Designing a nanobody against nitrogen regulation protein NR(I)

How do you grip a surface that is part grease, part charge and part bare backbone? This site on nitrogen regulation protein NR(I), from Alcaligenaceae, sets helical leucines beside acidic side chains, with a loop of proline, methionine and lysine nearby. A binder must cover the hydrocarbon without stranding polar groups away from water. All structures and binding outcomes here are computed predictions, not laboratory measurements.

Target sequence: MTKILIVDDEPLIAELLQDRLEAEGFEVVTQHNGLDALQTMLTLRPDLVISDLMMPSMGGVPMLTAMQENAYLADTPVILMSGRPEDDVPQDCRNYKAFLRKPMKLDDVVETVQRVTAGG

Starting nanobody: EVQLVESGGGVVQPGGSLRLSCAASGFIDDNTDQYWYRQAAGIERELIATILSTGRKLYVDSVKGRFTISRDNSENTMYLQMNSLRAEDTGLYYCARDSDDPSISYYWGQGTLVTVSS

Here is the predicted structure of the unmutated complex.
Amino acid sequence: MTKILIVDDEPLIAELLQDRLEAEGFEVVTQHNGLDALQTMLTLRPDLVISDLMMPSMGGVPMLTAMQENAYLADTPVILMSGRPEDDVPQDCRNYKAFLRKPMKLDDVVETVQRVTAGG
Amino acid sequence: EVQLVESGGGVVQPGGSLRLSCAASGFIDDNTDQYWYRQAAGIERELIATILSTGRKLYVDSVKGRFTISRDNSENTMYLQMNSLRAEDTGLYYCARDSDDPSISYYWGQGTLVTVSS
Repeated sequence: MTKILIVDDEPLIAELLQDRLEAEGFEVVTQHNGLDALQTMLTLRPDLVISDLMMPSMGGVPMLTAMQENAYLADTPVILMSGRPEDDVPQDCRNYKAFLRKPMKLDDVVETVQRVTAGG
Repeated sequence: EVQLVESGGGVVQPGGSLRLSCAASGFIDDNTDQYWYRQAAGIERELIATILSTGRKLYVDSVKGRFTISRDNSENTMYLQMNSLRAEDTGLYYCARDSDDPSISYYWGQGTLVTVSS
């Protein structure tokens, strides 16, 4: 069963994503900031991380950087989400598999997840 | 072309009630998710309620028990019943629904203003 970690500081968004992805047969865990997400990744070892870019405490860019520097996490695929344009992501932090511009339809999230995990 | 028009906003006292409507026109797919967003001054627009194509209703904690989302597909209209209104509920309220146009995610209304003040 494919394990997905969702990282989003907006609880209603995290709940919507979790509900829809579990209905598609995925195992889903949620966290609400990059620091808690990194701790969770070390024990859960998710097959995919879906993370918001802008979060309090630790956002998506510092989280990605920390993942790249950890041998156990460097190859974990990431989908980024943001209400801001993809051009706002620093060029040296582009090691993610897909970018989803908020607001997005739940169907588009599912399609992207299926593509990223099937191509894996 | 789908167009959404909100109505029902106004000025009310704390503890009062309002019912917002979102009328849709054009080609309407009844099986889409539909949303209410709210924008207070100085804050980004936030999702506060949704009614999924399955009929499941979800709310942000700050409105649970006070707001009820509903829809009438025969009238192509979605509603937000707002009870026990508080000053912090003041803002522009927008309805939205999933788009069938691949270039955009949602169709949006223009917003209706709700002001809660004594």

Numbering runs sequentially along each chain. At the start, binder Leu47 in the framework rests against target Leu12. In CDR2, binder Thr50 and Leu58 meet target Leu16, while binder Arg56 forms salt bridges with target Glu15 and Asp19. In CDR3, binder Asp98, Ser99, Ser105 and Tyr106 engage the target loop. Each variant is made from the best design so far, the current lead, and compared with it.

1. What's the verdict on Y106N? Result: Unfavourable, with much weaker predicted binding. Binder Tyr106 lies against target Pro103, and aromatic rings make good partners for proline. With asparagine there, the nanobody has no reliable modelled placement, plausibly because a small polar amide cannot replace that broad surface.

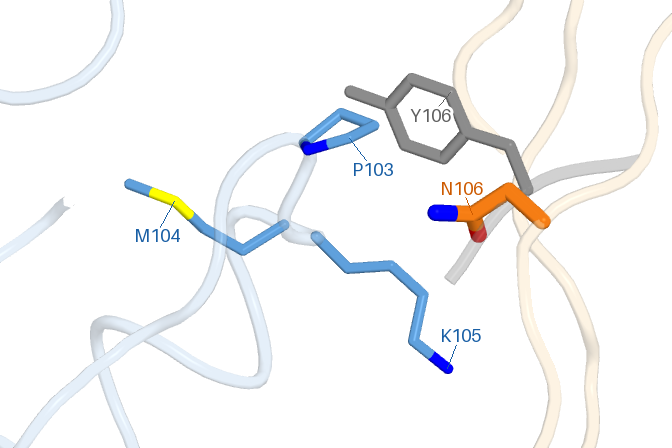
Y106N overlaid on the earlier pose near target Pro103, Met104 and Lys105, with the old side chain gray, the new one orange and target residues blue. Only one of the repeated predictions is pictured each time, with dashes for its possible hydrogen bonds; the description keeps to bonds found in a majority of the models.

2. Is binding preserved, improved or reduced following Y106W? Result: Greatly reduced, the model predicts. Tryptophan could still offer target Pro103 a ring, yet no convincing complex emerges. Aromaticity alone seems insufficient, so tyrosine's particular size or its hydroxyl may matter.

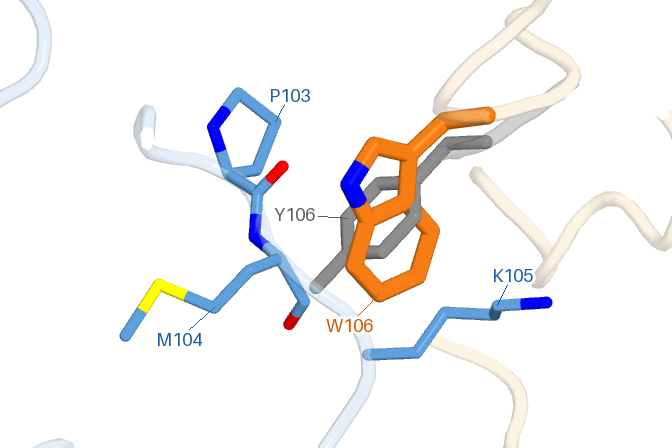
Y106W overlaid on the earlier pose, beside target Pro103, Met104 and Lys105.

3. What is the impact of S99H/Y106W on binding strength? Result: Predicted strength decreases sharply. In the current lead, binder Ser99 makes a backbone hydrogen bond to target Lys105, and binder Tyr106 covers target Pro103. The variant's placement is uncertain. Because Y106W is damaging alone, we learn only that histidine does not rescue it.

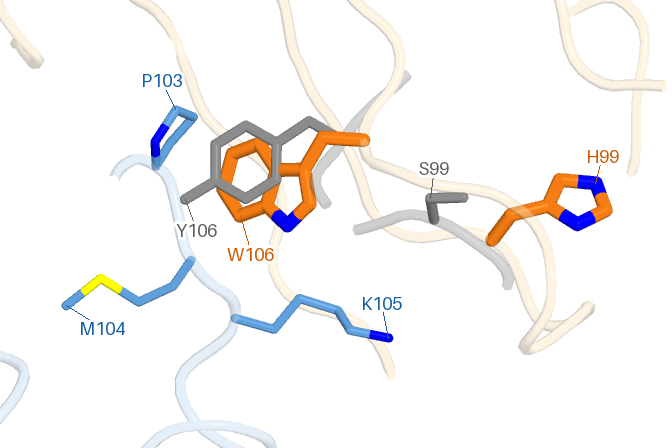
S99H/Y106W overlaid on the earlier pose, with target Pro103, Met104 and Lys105.

4. Would the Y106R variant outcompete the current lead? Result: No, it is expected to lose badly. A flexible cation replaces the ring against target Pro103, and the binding arrangement becomes doubtful. Nearby target Lys105 might repel it, but loss of tyrosine's fit would explain asparagine and tryptophan too.

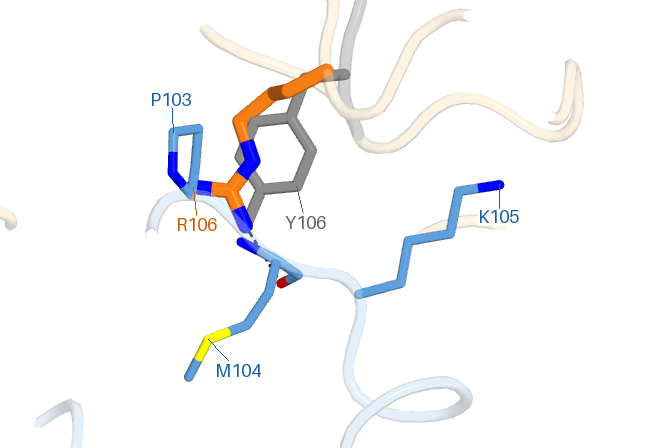
Y106R beside target Pro103, Met104 and Lys105.

5. What happens to binding if we go with Y59G? Result: Very little; predicted binding is roughly unchanged. Binder Tyr59, in CDR2, only grazes target Leu12. Glycine does likewise, while binder Val60 gains contact with that leucine. This ring appears dispensable, but the substitution is not carried forward.

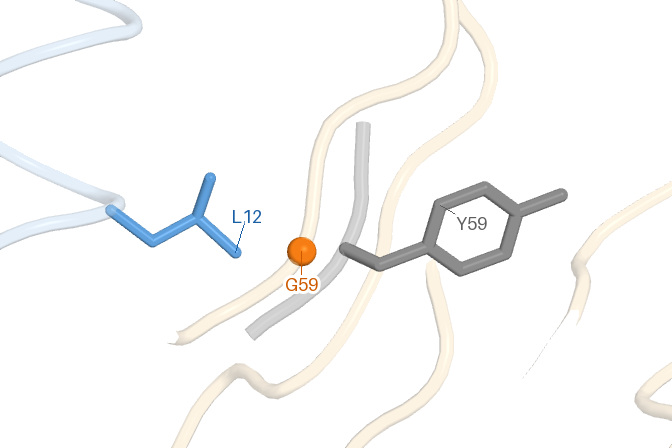
Y59G beside target Leu12.

6. What's the verdict on L52Y/R56K? Result: Unfavourable, with far weaker computed binding. Binder Leu52, in CDR2, lightly brushes target Leu16, Asp19 and Leu106, and binder Arg56 pairs with target Glu15 and Asp19. The variant cannot be placed reliably. Tyrosine adds bulk and lysine reshapes the positive charge, but this pair alone cannot separate their effects.

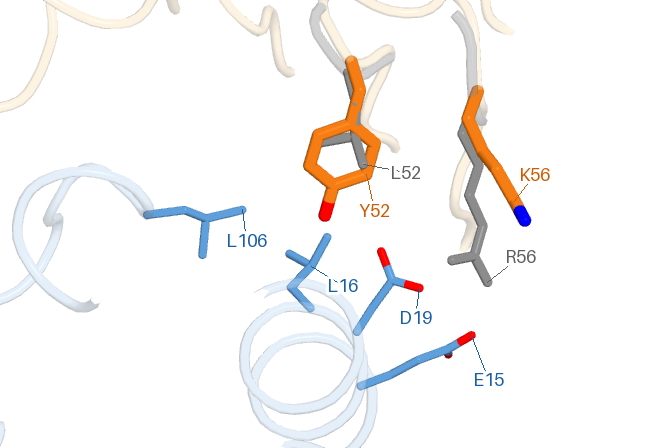
L52Y/R56K overlaid on the earlier pose, with target Glu15, Leu16, Asp19 and Leu106.

7. Is binding preserved, improved or reduced following S99Y/S105W? Result: Reduced severely in the prediction. Binder Ser99 hydrogen-bonds to target Lys105, and binder Ser105 to the backbone of target Pro103. With large rings at both positions, no clear binding mode remains. Perhaps CDR3 needs small residues to approach the target loop.

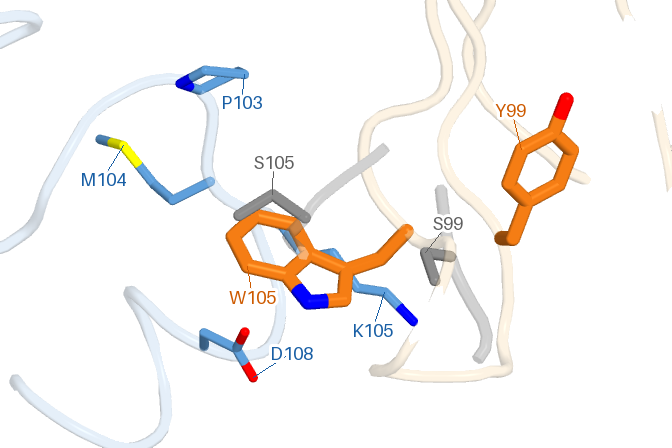
S99Y/S105W with target Pro103, Met104, Lys105 and Asp108.

8. How does T32N/Y106R affect binding strength? Result: Modelled strength falls steeply. Binder Thr32, in CDR1, has no lasting contact with the target, whereas binder Tyr106 rests on target Pro103. The complex becomes uncertain, as it does with Y106R alone, so we can say little about the asparagine.

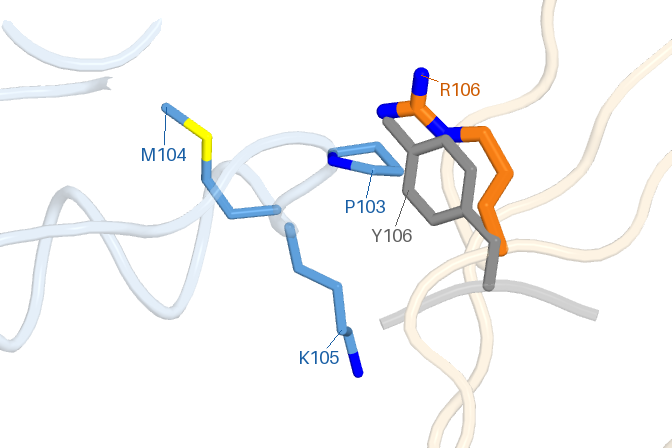
The Y106R substitution of this pair, near target Pro103, Met104 and Lys105.

9. Would the S99K variant outcompete the current lead? Result: No, it is predicted to fall far behind. A backbone hydrogen bond, like that between binder Ser99 and target Lys105, might seem indifferent to the side chain, yet the model loses its well-defined complex. Bulk could disturb CDR3's shape, and the added positive charge may compound that.

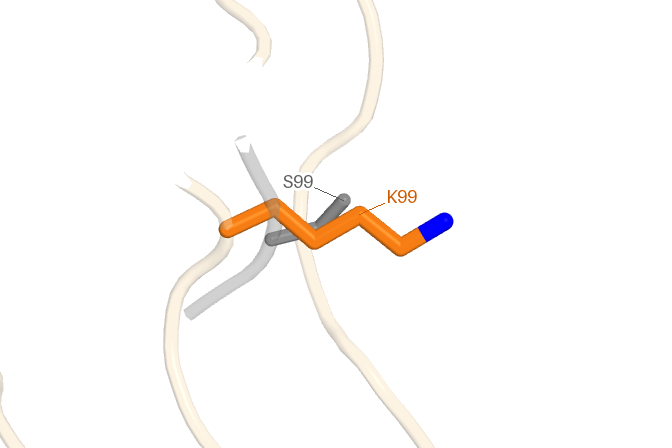
S99K, with no target residue close enough to be drawn.

10. What happens if we go with S105Q? Result: Predicted binding gets much weaker. Glutamine can donate a hydrogen bond, as binder Ser105 does to the backbone of target Pro103, but the variant finds no dependable fit. A backbone partner has little freedom to move, so the longer side chain probably overshoots.

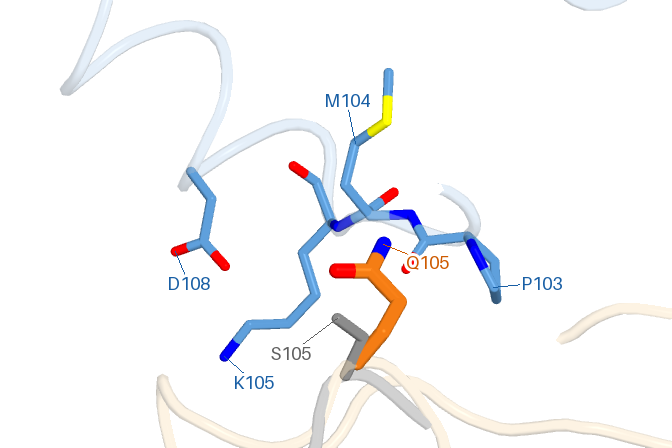
S105Q overlaid on the earlier pose, with target Pro103, Met104, Lys105 and Asp108.

11. What's the verdict on Y59R? Result: Neutral, with computed binding about the same. Arginine skims target Leu12 as tyrosine does, and binder Val60 again settles against that leucine. Tolerance of both glycine and arginine suggests that this side chain contributes little. The current lead stays.

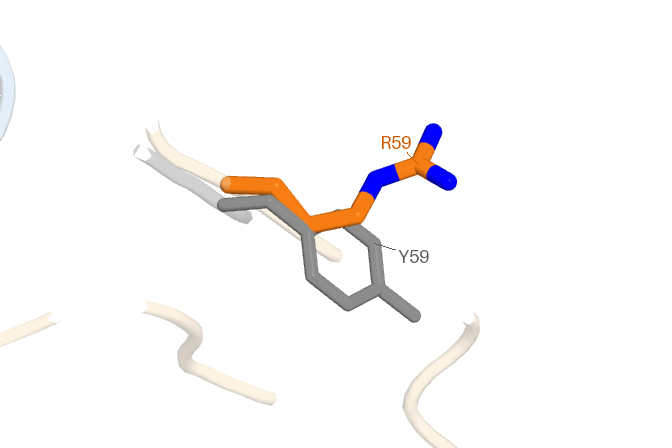
Y59R, with no target residue near enough to be shown.

12. Is binding preserved, improved or reduced following S99Q/Y106I? Result: Heavily reduced, by prediction. Binder Ser99's hydrogen bond to target Lys105 and binder Tyr106's contact with target Pro103 give way to an unresolved interface. Isoleucine is hydrophobic but lacks a flat face, and glutamine adds length. Either could be responsible.

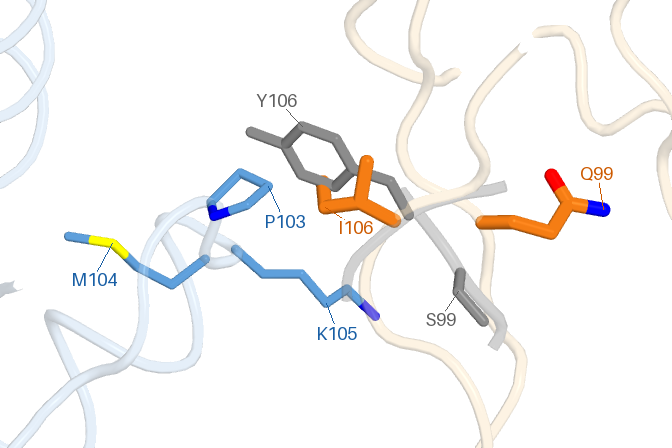
S99Q/Y106I with target Pro103, Met104 and Lys105.

13. What is the impact of D33R on binding strength? Result: Computed strength drops greatly. Binder Asp33, in CDR1, makes only glancing contact with target Leu106, yet arginine leaves the nanobody without a trustworthy placement. That contact does not explain the loss, although charge reversal or added bulk might.

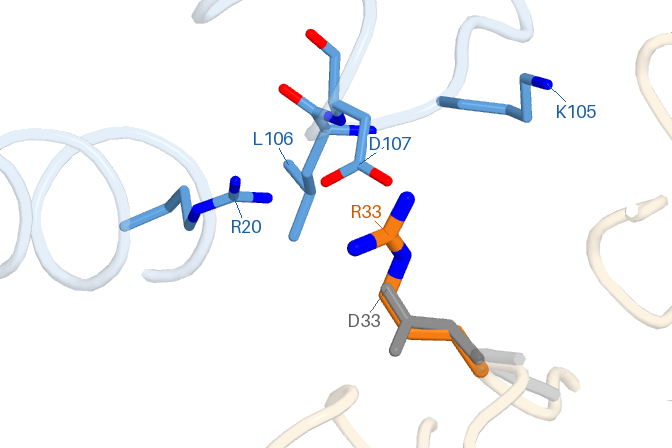
D33R overlaid on the earlier pose, with target Arg20, Lys105, Leu106 and Asp107.

14. Would the R56S/Y106W variant outcompete the current lead? Result: No, the model has it losing by a wide margin. Serine cannot reproduce binder Arg56's salt bridges to target Glu15 and Asp19, and tryptophan alters the ring facing target Pro103. No settled complex appears, but Y106W does that alone, so serine's cost is unknown.

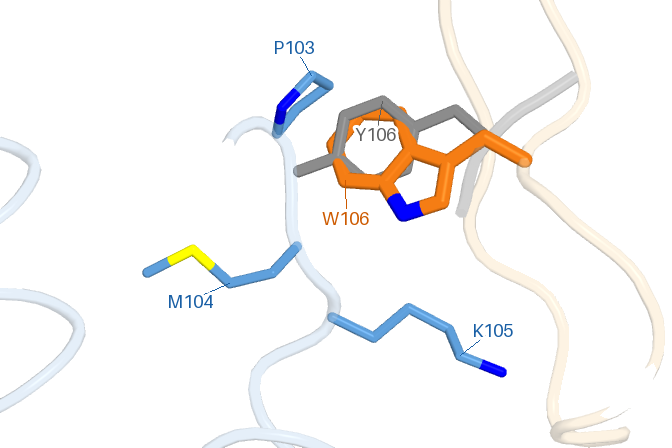
The Y106W substitution of this pair, overlaid on the earlier pose near target Pro103, Met104 and Lys105.

15. What happens if we go with R56K? Result: Predicted binding improves. Where arginine spans target Glu15 and Asp19, binder Lys56 keeps the salt bridge to Asp19 and also nestles against that residue. Its slimmer tip may fit this acid better. This variant becomes the current lead. Looking back, the loss with L52Y/R56K points to the tyrosine, at least in lysine's company.

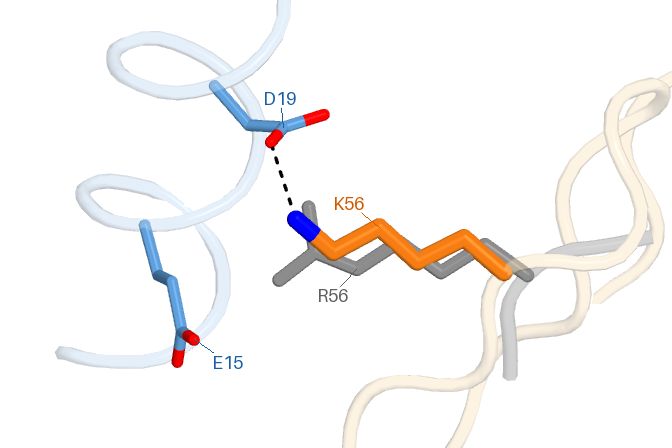
R56K beside target Glu15 and Asp19.

16. What's the verdict on K56E/Y106L? Result: Unfavourable, with far weaker modelled binding. Glutamate puts a negative charge where binder Lys56 pairs with target Asp19, and leucine removes the ring against target Pro103. The interface is no longer well defined. Repulsion and lost packing are both plausible, though neither is isolated, and we keep the R56K design.

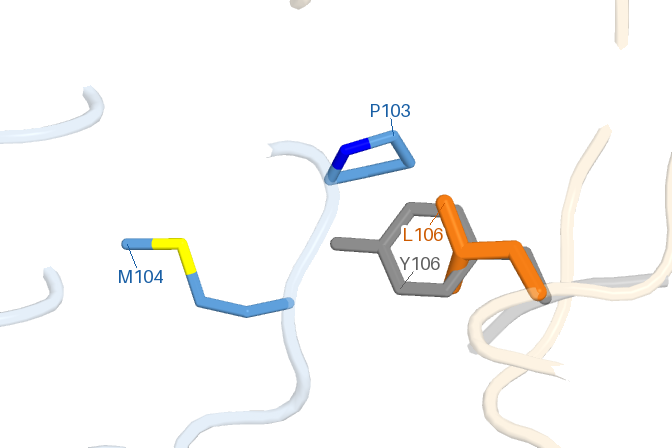
The Y106L substitution of this pair, overlaid on the earlier pose near target Pro103 and Met104.

17. Is binding preserved, improved or reduced following K57R/L58F? Result: Greatly improved, the model predicts. In the current lead, binder Leu58 contacts target Leu12, Glu15 and Leu16; phenylalanine instead lies across Glu15, Leu16 and Asp19. Its broad ring may better cover the leucine and the carbon stems of the flanking acids. Binder position 57 makes no persistent target contact as lysine or arginine, so Phe58 is the likelier contributor, but no variant separates them. Both substitutions are kept.

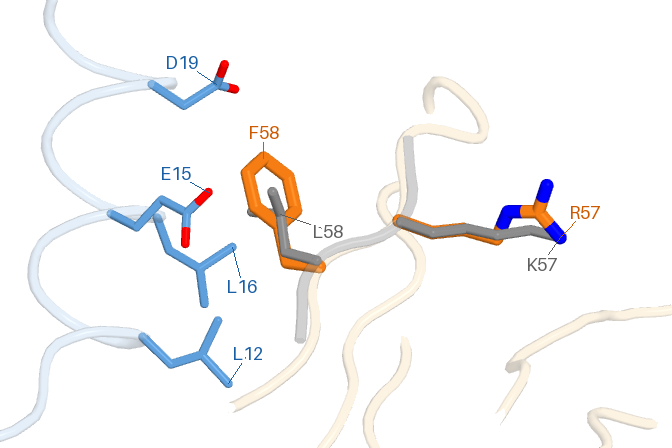
K57R/L58F with target Leu12, Glu15, Leu16 and Asp19.

The best design overall is R56K/K57R/L58F, with a confidently modelled interface and far better predicted binding than the starting nanobody.

Final sequence: EVQLVESGGGVVQPGGSLRLSCAASGFIDDNTDQYWYRQAAGIERELIATILSTGKRFYVDSVKGRFTISRDNSENTMYLQMNSLRAEDTGLYYCARDSDDPSISYYWGQGTLVTVSS

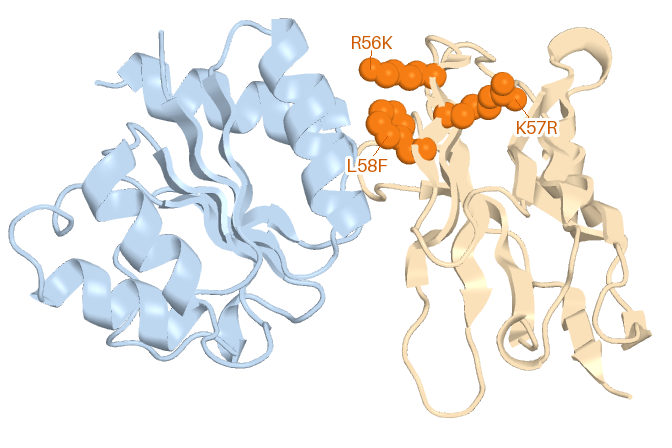
The whole final complex, with the target pale blue, the binder pale orange and side chains that differ from the start as orange spheres.

So what does this target want? Along its helix, the predictions favour nonpolar cover beside a positive charge. Binder Leu47 meets target Leu12 and binder Thr50 meets target Leu16, though neither is varied here. Binder Lys56 is preferred to arginine against target Asp19, and binder Phe58, introduced together with Arg57, spreads a ring over target Glu15, Leu16 and Asp19.

At the target loop, the predictions favour the original CDR3. Binder Asp98 and the small Ser99 engage target Lys105, and binder Ser105 offers a short hydrogen-bonding side chain to the backbone of target Pro103. Binder Tyr106 covers that proline and, in the final complex, also hydrogen-bonds to the backbone of target Met104, which may help explain why no tested replacement serves.

The predictions argue against enlarging those serines, replacing that tyrosine, or placing arginine at binder position 33 or tyrosine at 52. An acid at binder position 56 is chemically suspect, though never tested alone. Binder position 59 appears tolerant, but position 33 shows that a light contact does not always mean a residue is free to change.